# Side-chain swaps in a nanobody against yeast Aim41

The target is Altered inheritance of mitochondria protein 41, mitochondrial, from Saccharomyces cerevisiae.

Target sequence: MLSAIKNKEIALKGKSADEYSLYDMYSKLISQRKDSINEFLANKRDDLVAKEQGEMDIIKKYMDQLPVSSELDIDQNVKKLLDALKTKAGEKKVQIKEIMGEIDWKSLPTEWKTSPTAIKNSIVKQFKEIFK

Starting nanobody, numbered sequentially rather than by an antibody scheme: EVQLVESGGGLVQPGGSLRLSCAASGRTFLLLSVAWYRQAPGKGRELVAGITLDGSIKYADSVKGRFTISRDNAKNTLYLQMNSLRPEDTAVYYCAAAKLTFGGSVAFRPDRINYWGQGTLVTVSS

The predicted pose of the binder on its target:
Amino acid sequence: MLSAIKNKEIALKGKSADEYSLYDMYSKLISQRKDSINEFLANKRDDLVAKEQGEMDIIKKYMDQLPVSSELDIDQNVKKLLDALKTKAGEKKVQIKEIMGEIDWKSLPTEWKTSPTAIKNSIVKQFKEIFK
Amino acid sequence: EVQLVESGGGLVQPGGSLRLSCAASGRTFLLLSVAWYRQAPGKGRELVAGITLDGSIKYADSVKGRFTISRDNAKNTLYLQMNSLRPEDTAVYYCAAAKLTFGGSVAFRPDRINYWGQGTLVTVSS
């Protein structure tokens, strides 16, 4: 586990534009540890819970060093964007694919300190309600 | 893909008026921030006026009070009404549009523009 973190970090070193590969990897590793903790708690294996919690704490320390925005911040930025587009569209029908195609994917993730995937997911989550 | 075509340029006397139009093709024009730029001989392109995604309007100081930018999303058209024209307004005027890059605020720098028209010449002269 720690070796996988170091190997991924080395491969991304010098490629400063994609810290979100590290974020996605850490998020996945944390999710796996949470699942293991729930299983070990159900089997009353406190020794294994403590071990998994310790590893998860190390992963969280690496994640906290990444300069990325929270899910709430991303959702707020996306909401502002979609609300402005809805106002401009008026009665015109706008397809989600048209919005995706006009986003500057080279600049916007960096400016919002997030991944393209996080922006896309937030748009998909909010589009139907805003453009109903 | 968005394509932009300007019209309405020509020769006009000082103090006169012109209205420039920019016809846009493509369904996504309404999603973009839009602007007019101009380029006088021997000078770089400069912002004349812009409309951000949220509808905020910015004018260059040299044209404030004389020029009015507007857009008609139903007609996919951007306009520049130019009043009280002066010889120093002589330039090629360009329609411009930018993709979504900031949370409702777009810096109107030429290097951030994704779509340019071919330009229309405005000459203000006796």

All structures and binding effects here are computed, so they are plausible estimates rather than measurements.

## Round 1: R112->Y

In the binder's CDR3, R112 forms a salt bridge with target E111. What happens when it becomes tyrosine?

The swap is computed to be unfavorable, and the starting sequence remains the working design. Y112 cannot be placed reliably, so a poor fit for the ring is only a guess.

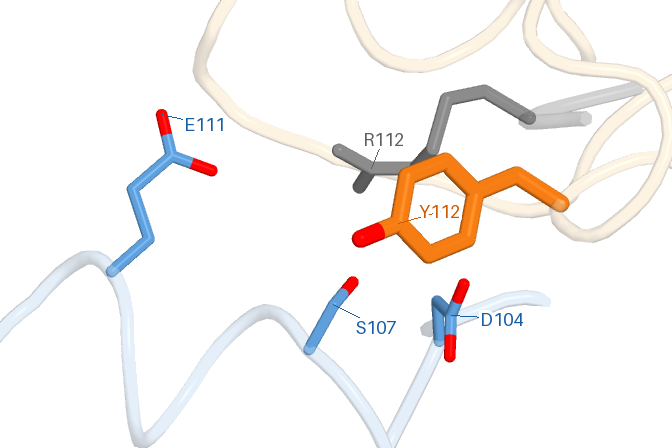
R112->Y beside target D104, S107 and E111, with the old side chain gray, the new one orange and target residues blue. In every panel, a dashed line is a polar contact in that particular model; the text goes by what most predictions agree on, which may be fewer bonds.

## Round 2: K99->R

Binder K99, also in CDR3, lies against target E102 and D104. How does arginine compare?

It is predicted to be neutral, so lysine stays. R99 retains those contacts, reaches target I103 and forms a salt bridge with E102. Either long, positive side chain seems to suit this acidic patch.

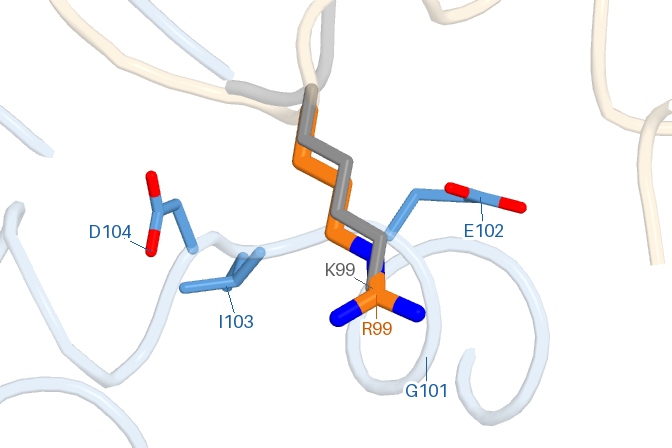
K99->R with target G101, E102, I103 and D104.

## Round 3: K99->N

What if asparagine takes the place of binder K99 against target E102 and D104?

The design ranks far worse and is dropped. No dependable pose emerges, but asparagine plausibly lacks the reach and charge that these acidic neighbors favor.

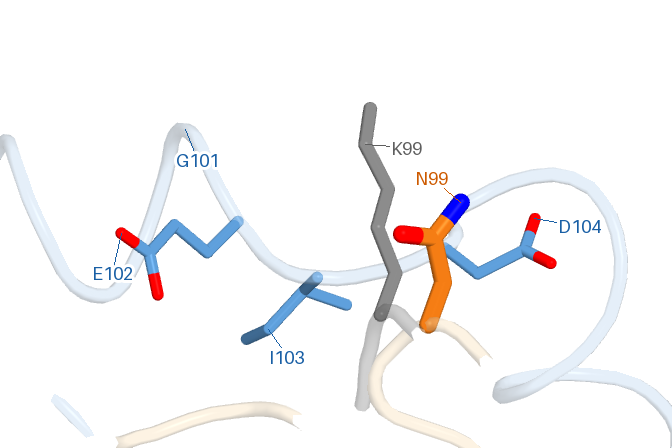
K99->N alongside target residues G101 through D104.

## Round 4: R112->A

Alanine removes the charged group that binder R112 pairs with target E111. What is the effect?

The ranking hardly moves, and R112 is retained. A112 has no lasting target contact, while binder G103 gains a backbone hydrogen bond to E111. The salt bridge looks dispensable, suggesting that tyrosine itself was the difficulty in round 1.

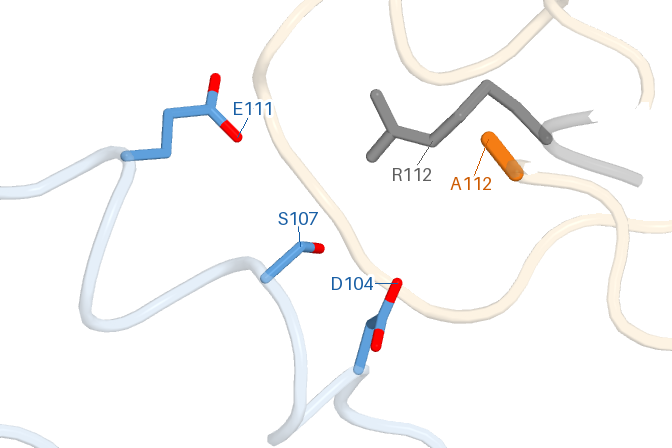
R112->A with target D104, S107 and E111.

## Round 5: T101->F

Binder T101 in CDR3 only grazes target D104, S107, L108 and E111. How does a bulky phenylalanine fare there?

The swap is predicted to be neutral and is not kept. F101 rests against S107, L108 and E111, but CDR1 contacts shift, and binder R27 loses its hydrogen bond to target K93. These changes may cancel out.

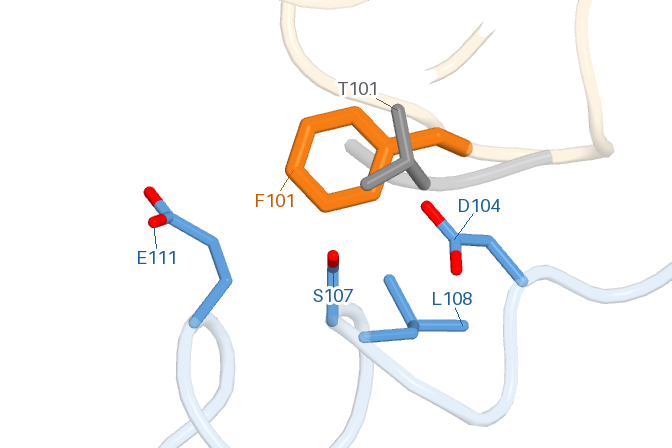
T101->F near target D104, S107, L108 and E111.

## Round 6: K99->V

What follows when valine replaces binder K99 beside target E102 and D104?

A large predicted loss follows, so lysine remains. The modelled pose is uncertain. Valine, like asparagine, is short and uncharged, which supports a need for length, positive charge or both.

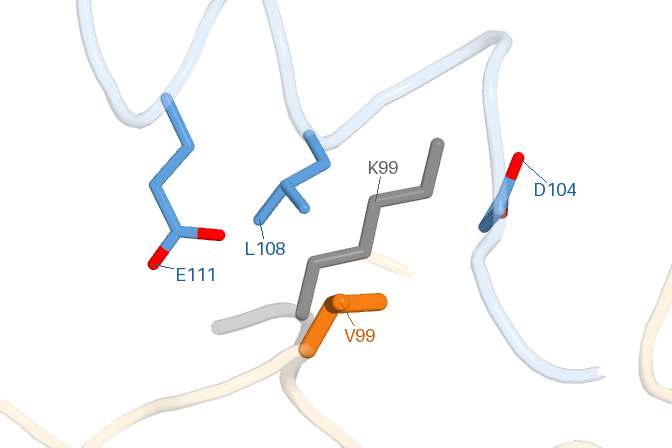
K99->V with target D104, L108 and E111, the old binder overlaid on the new pose.

## Round 7: T101->S

Serine trims a methyl group from binder T101, which brushes target D104, S107, L108 and E111. Where does this design rank?

It ranks slightly better and becomes the working design. S101 forms a hydrogen bond to E111. An unbranched side chain may settle more easily here, though the margin is small.

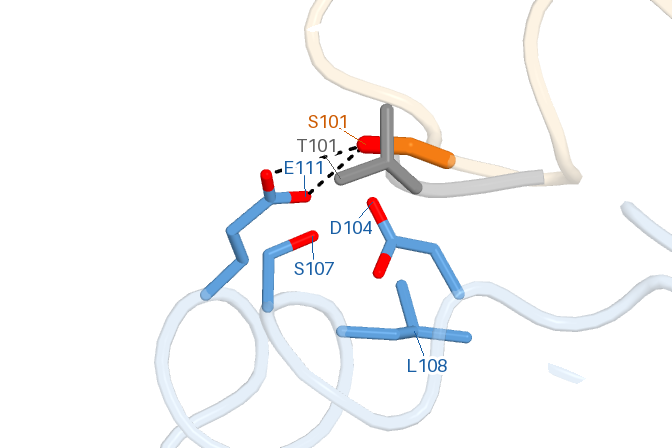
T101->S among target D104, S107, L108 and E111.

## Round 8: G103->L

Binder G103 in CDR3 makes only glancing contact with target E111. What does a leucine side chain do here?

Predicted binding is about the same, and glycine stays. L103 meets target K80 and L81, but several hydrogen bonds disappear, including the one from binder S101 to E111. The new packing may merely offset them.

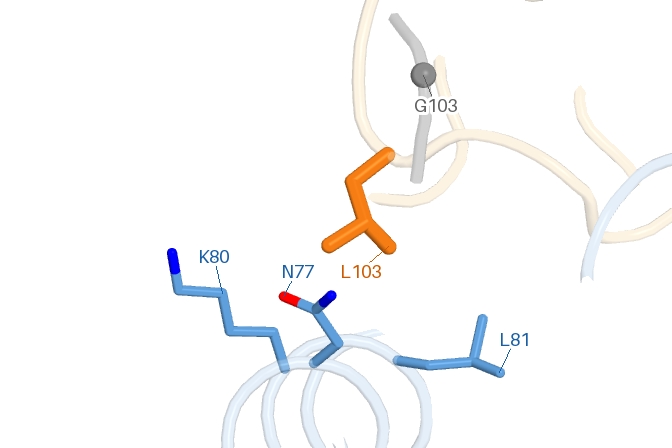
G103->L with target N77, K80 and L81, the old binder overlaid on the new pose.

## Round 9: F102->K

In the working design, CDR3 residue F102 sits against target K80, L81 and W112. How does trading its ring for lysine turn out?

The swap is computed to be favorable and is carried forward. K102 lies against target E111 and makes a backbone hydrogen bond to it, while binder S101 loses its own bond to E111. Positive charge probably suits this acidic neighborhood, although no new salt bridge appears.

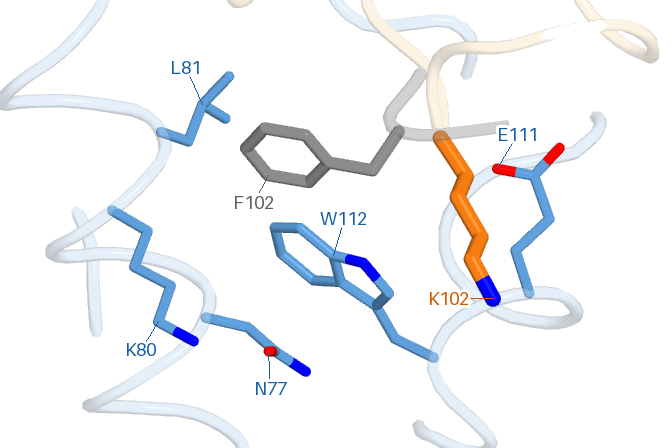
F102->K with target N77, K80, L81, E111 and W112.

## Round 10: L31->I

Binder L31 in CDR1 nestles against target L85, E98 and I99. Does its isomer isoleucine behave differently?

The two rank about equally, and leucine is retained. I31 touches target L85, V94, I99 and E102. This largely hydrophobic patch appears to accept either shape.

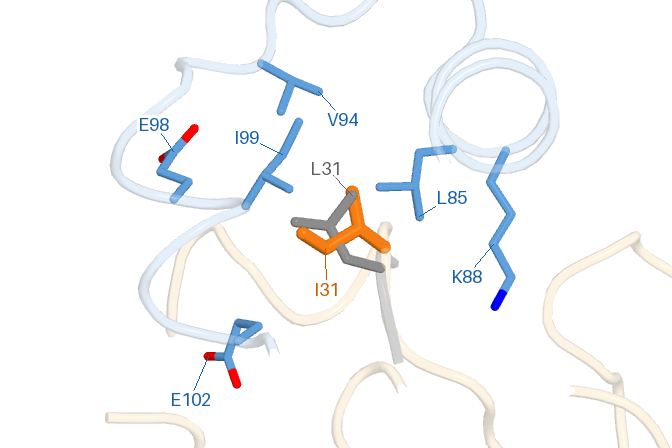
L31->I amid target L85, K88, V94, E98, I99 and E102.

## Round 11: L53->F

In CDR2, binder L53 contacts target L81, A84, L85 and K88. What comes of putting phenylalanine there?

The result is a predicted gain, and F53 joins the working design. It covers L81, A84 and L85 and makes a backbone hydrogen bond to K88. A broad ring may fit this nonpolar helix face more fully.

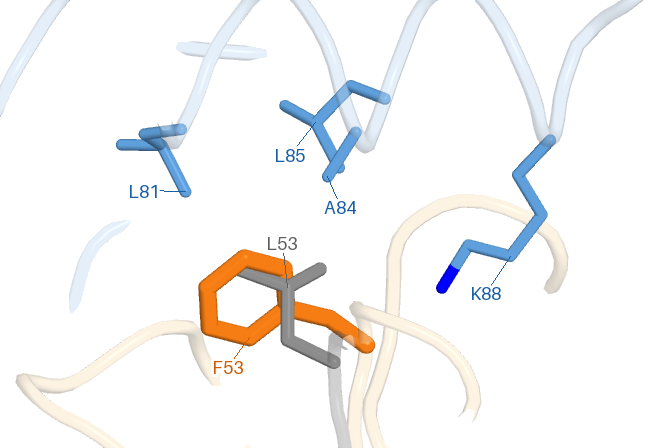
L53->F against target L81, A84, L85 and K88.

## Round 12: L30->H

Binder L30 in CDR1 touches target A89 and has a backbone hydrogen bond to target K88. How is histidine received?

It is predicted to be strongly deleterious and is discarded. H30 keeps both contacts and adds target K92, but binder R27 and L31 lose hydrogen bonds to target K93 and K88, respectively. The polar ring may unsettle CDR1, though the contacts hardly explain so large a drop.

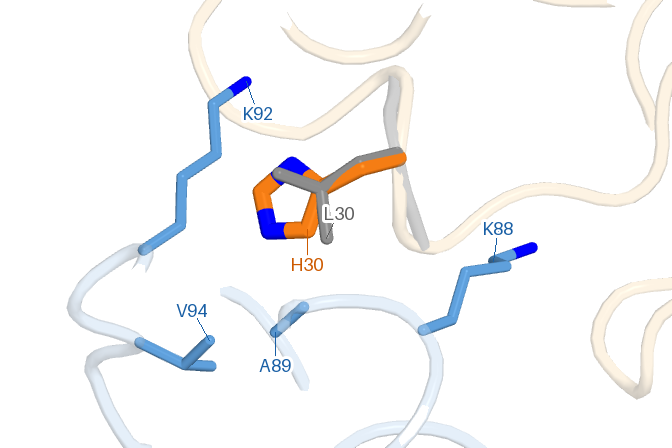
L30->H beside target K88, A89, K92 and V94.

## Round 13: K102->F

Binder K102 meets target E111 through packing and a backbone hydrogen bond. With binder F53 now present, what does restoring phenylalanine do?

This design is predicted to bind more weakly, so K102 stays. F102 keeps the backbone bond but leans on target W112 instead. As in round 9, lysine seems the better partner for acidic E111.

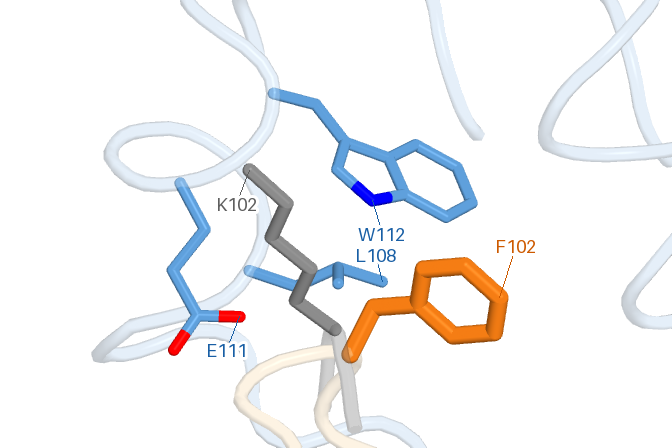
K102->F near target L108, E111 and W112.

## Round 14: L100->D

Binder L100 in CDR3 sits among target L81, L85, E102 and I103, and its backbone hydrogen-bonds to those of target E102 and D104. What happens with aspartate?

The computed effect is very unfavorable, and leucine remains. No trustworthy pose is found. Burying a negative charge among hydrophobic and acidic residues would probably be costly.

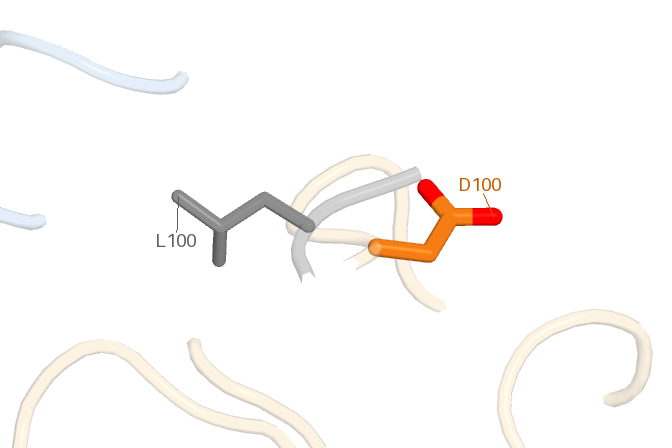
L100->D, with the old binder overlaid on the new pose and no target residue drawn.

## Round 15: V106->R

Binder V106 in CDR3 has no persistent contact with the target. Does arginine change the ranking?

It makes little difference and is not adopted. R106 also finds no steady partner, although binder R112 gains a salt bridge with target D104. The position probably lies outside the interface.

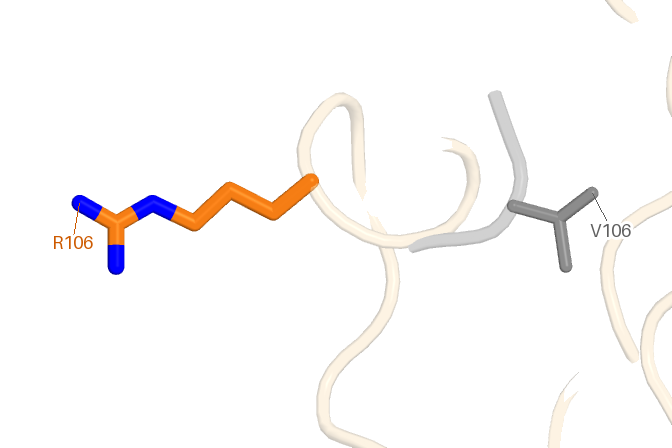
V106->R, shown without target residues and with the old binder overlaid on the new pose.

## Round 16: T52->P

Binder T52, next to F53 in CDR2, likewise lacks a stable target contact. What does proline do here?

Proline is predicted to be beneficial and enters the working design. P52 only skims target K88. Binder L31 gains contact with target V94, while L31 and F53 lose backbone hydrogen bonds to K88. These contacts do not explain the gain; proline may stiffen the loop in a useful shape.

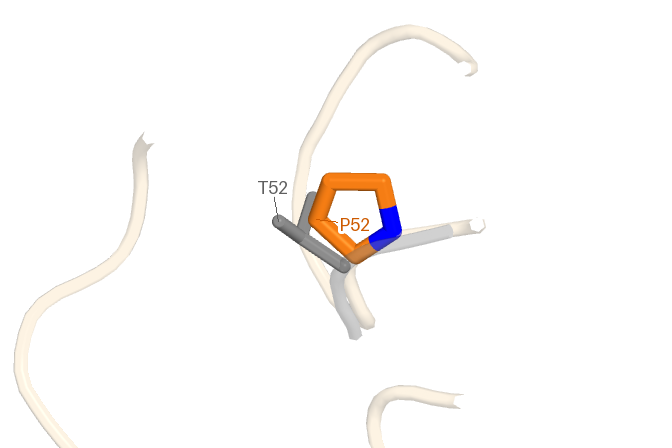
T52->P, with no target residue near enough to be drawn.

## Round 17: S101->T

Binder S101 now only brushes target D104, L108 and E111. How does threonine compare in this setting?

It ranks worse, so serine is kept. T101 presses against D104, and binder P52 gains a backbone hydrogen bond to target K88, neither of which explains the loss. Since phenylalanine matched threonine earlier, size alone is an unlikely cause.

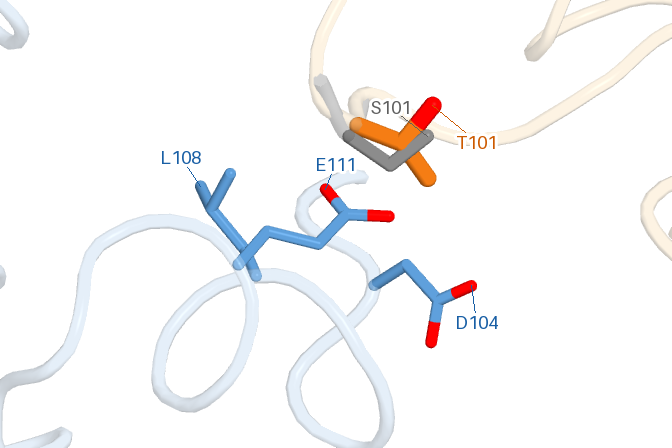
S101->T with target D104, L108 and E111.

## Round 18: L100->H

What if histidine replaces binder L100, which contacts target L81, L85, E102 and I103 and pairs with the target backbone?

The swap brings a predicted loss and is set aside. H100 preserves the backbone bonds but packs only against target L81 and L108, and binder R27 loses its salt bridge with target E98. As with aspartate, a polar group seems ill suited to this hydrophobic site.

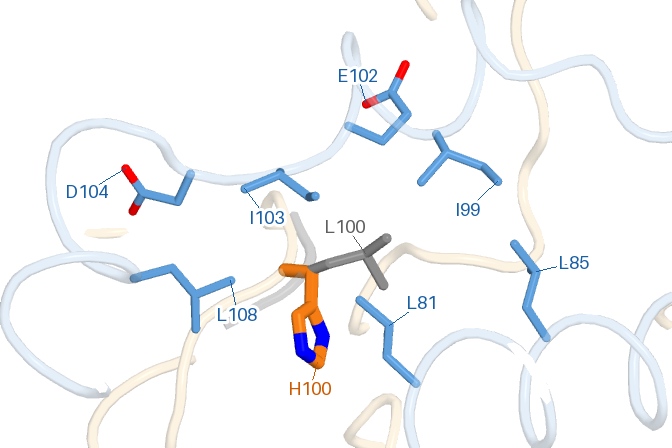
L100->H among target L81, L85, I99, E102, I103, D104 and L108.

## The final design and what the target favors

The best design carries T52->P, L53->F, T101->S and F102->K. It ranks far better than the start, and its interface is predicted with moderate confidence.

Final sequence: EVQLVESGGGLVQPGGSLRLSCAASGRTFLLLSVAWYRQAPGKGRELVAGIPFDGSIKYADSVKGRFTISRDNAKNTLYLQMNSLRPEDTAVYYCAAAKLSKGGSVAFRPDRINYWGQGTLVTVSS

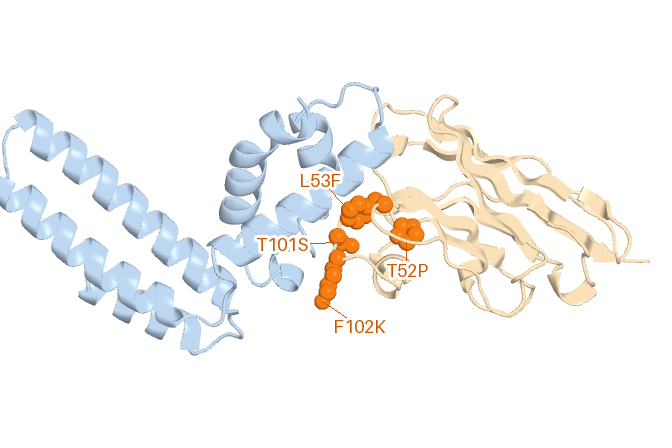
The whole final complex, with the target pale blue, the binder pale orange and side chains that differ from the start as orange spheres.

The predictions favor hydrophobic side chains against the target's helices: binder L100 on target L81, L85 and I103, binder F53 on target L81 and A84, and binder L30 on target A89. Leucine or isoleucine serves at binder position 31, against target L85, V94 and I99.

Beside the target's acidic E102, D104 and E111, they favor long, positive side chains: lysine or arginine at binder position 99 and lysine at 102. Binder P52 and S101 are preferred despite scant contact. Binder R27, T28 and Y115 supply polar contacts to target E98 or E102, but their importance is untested.

The predictions argue against short, uncharged residues at binder position 99, aspartate or histidine at 100, histidine at 30, phenylalanine at 102 and tyrosine at 112. Extra packing from phenylalanine at 101 or leucine at 103 brings no computed benefit.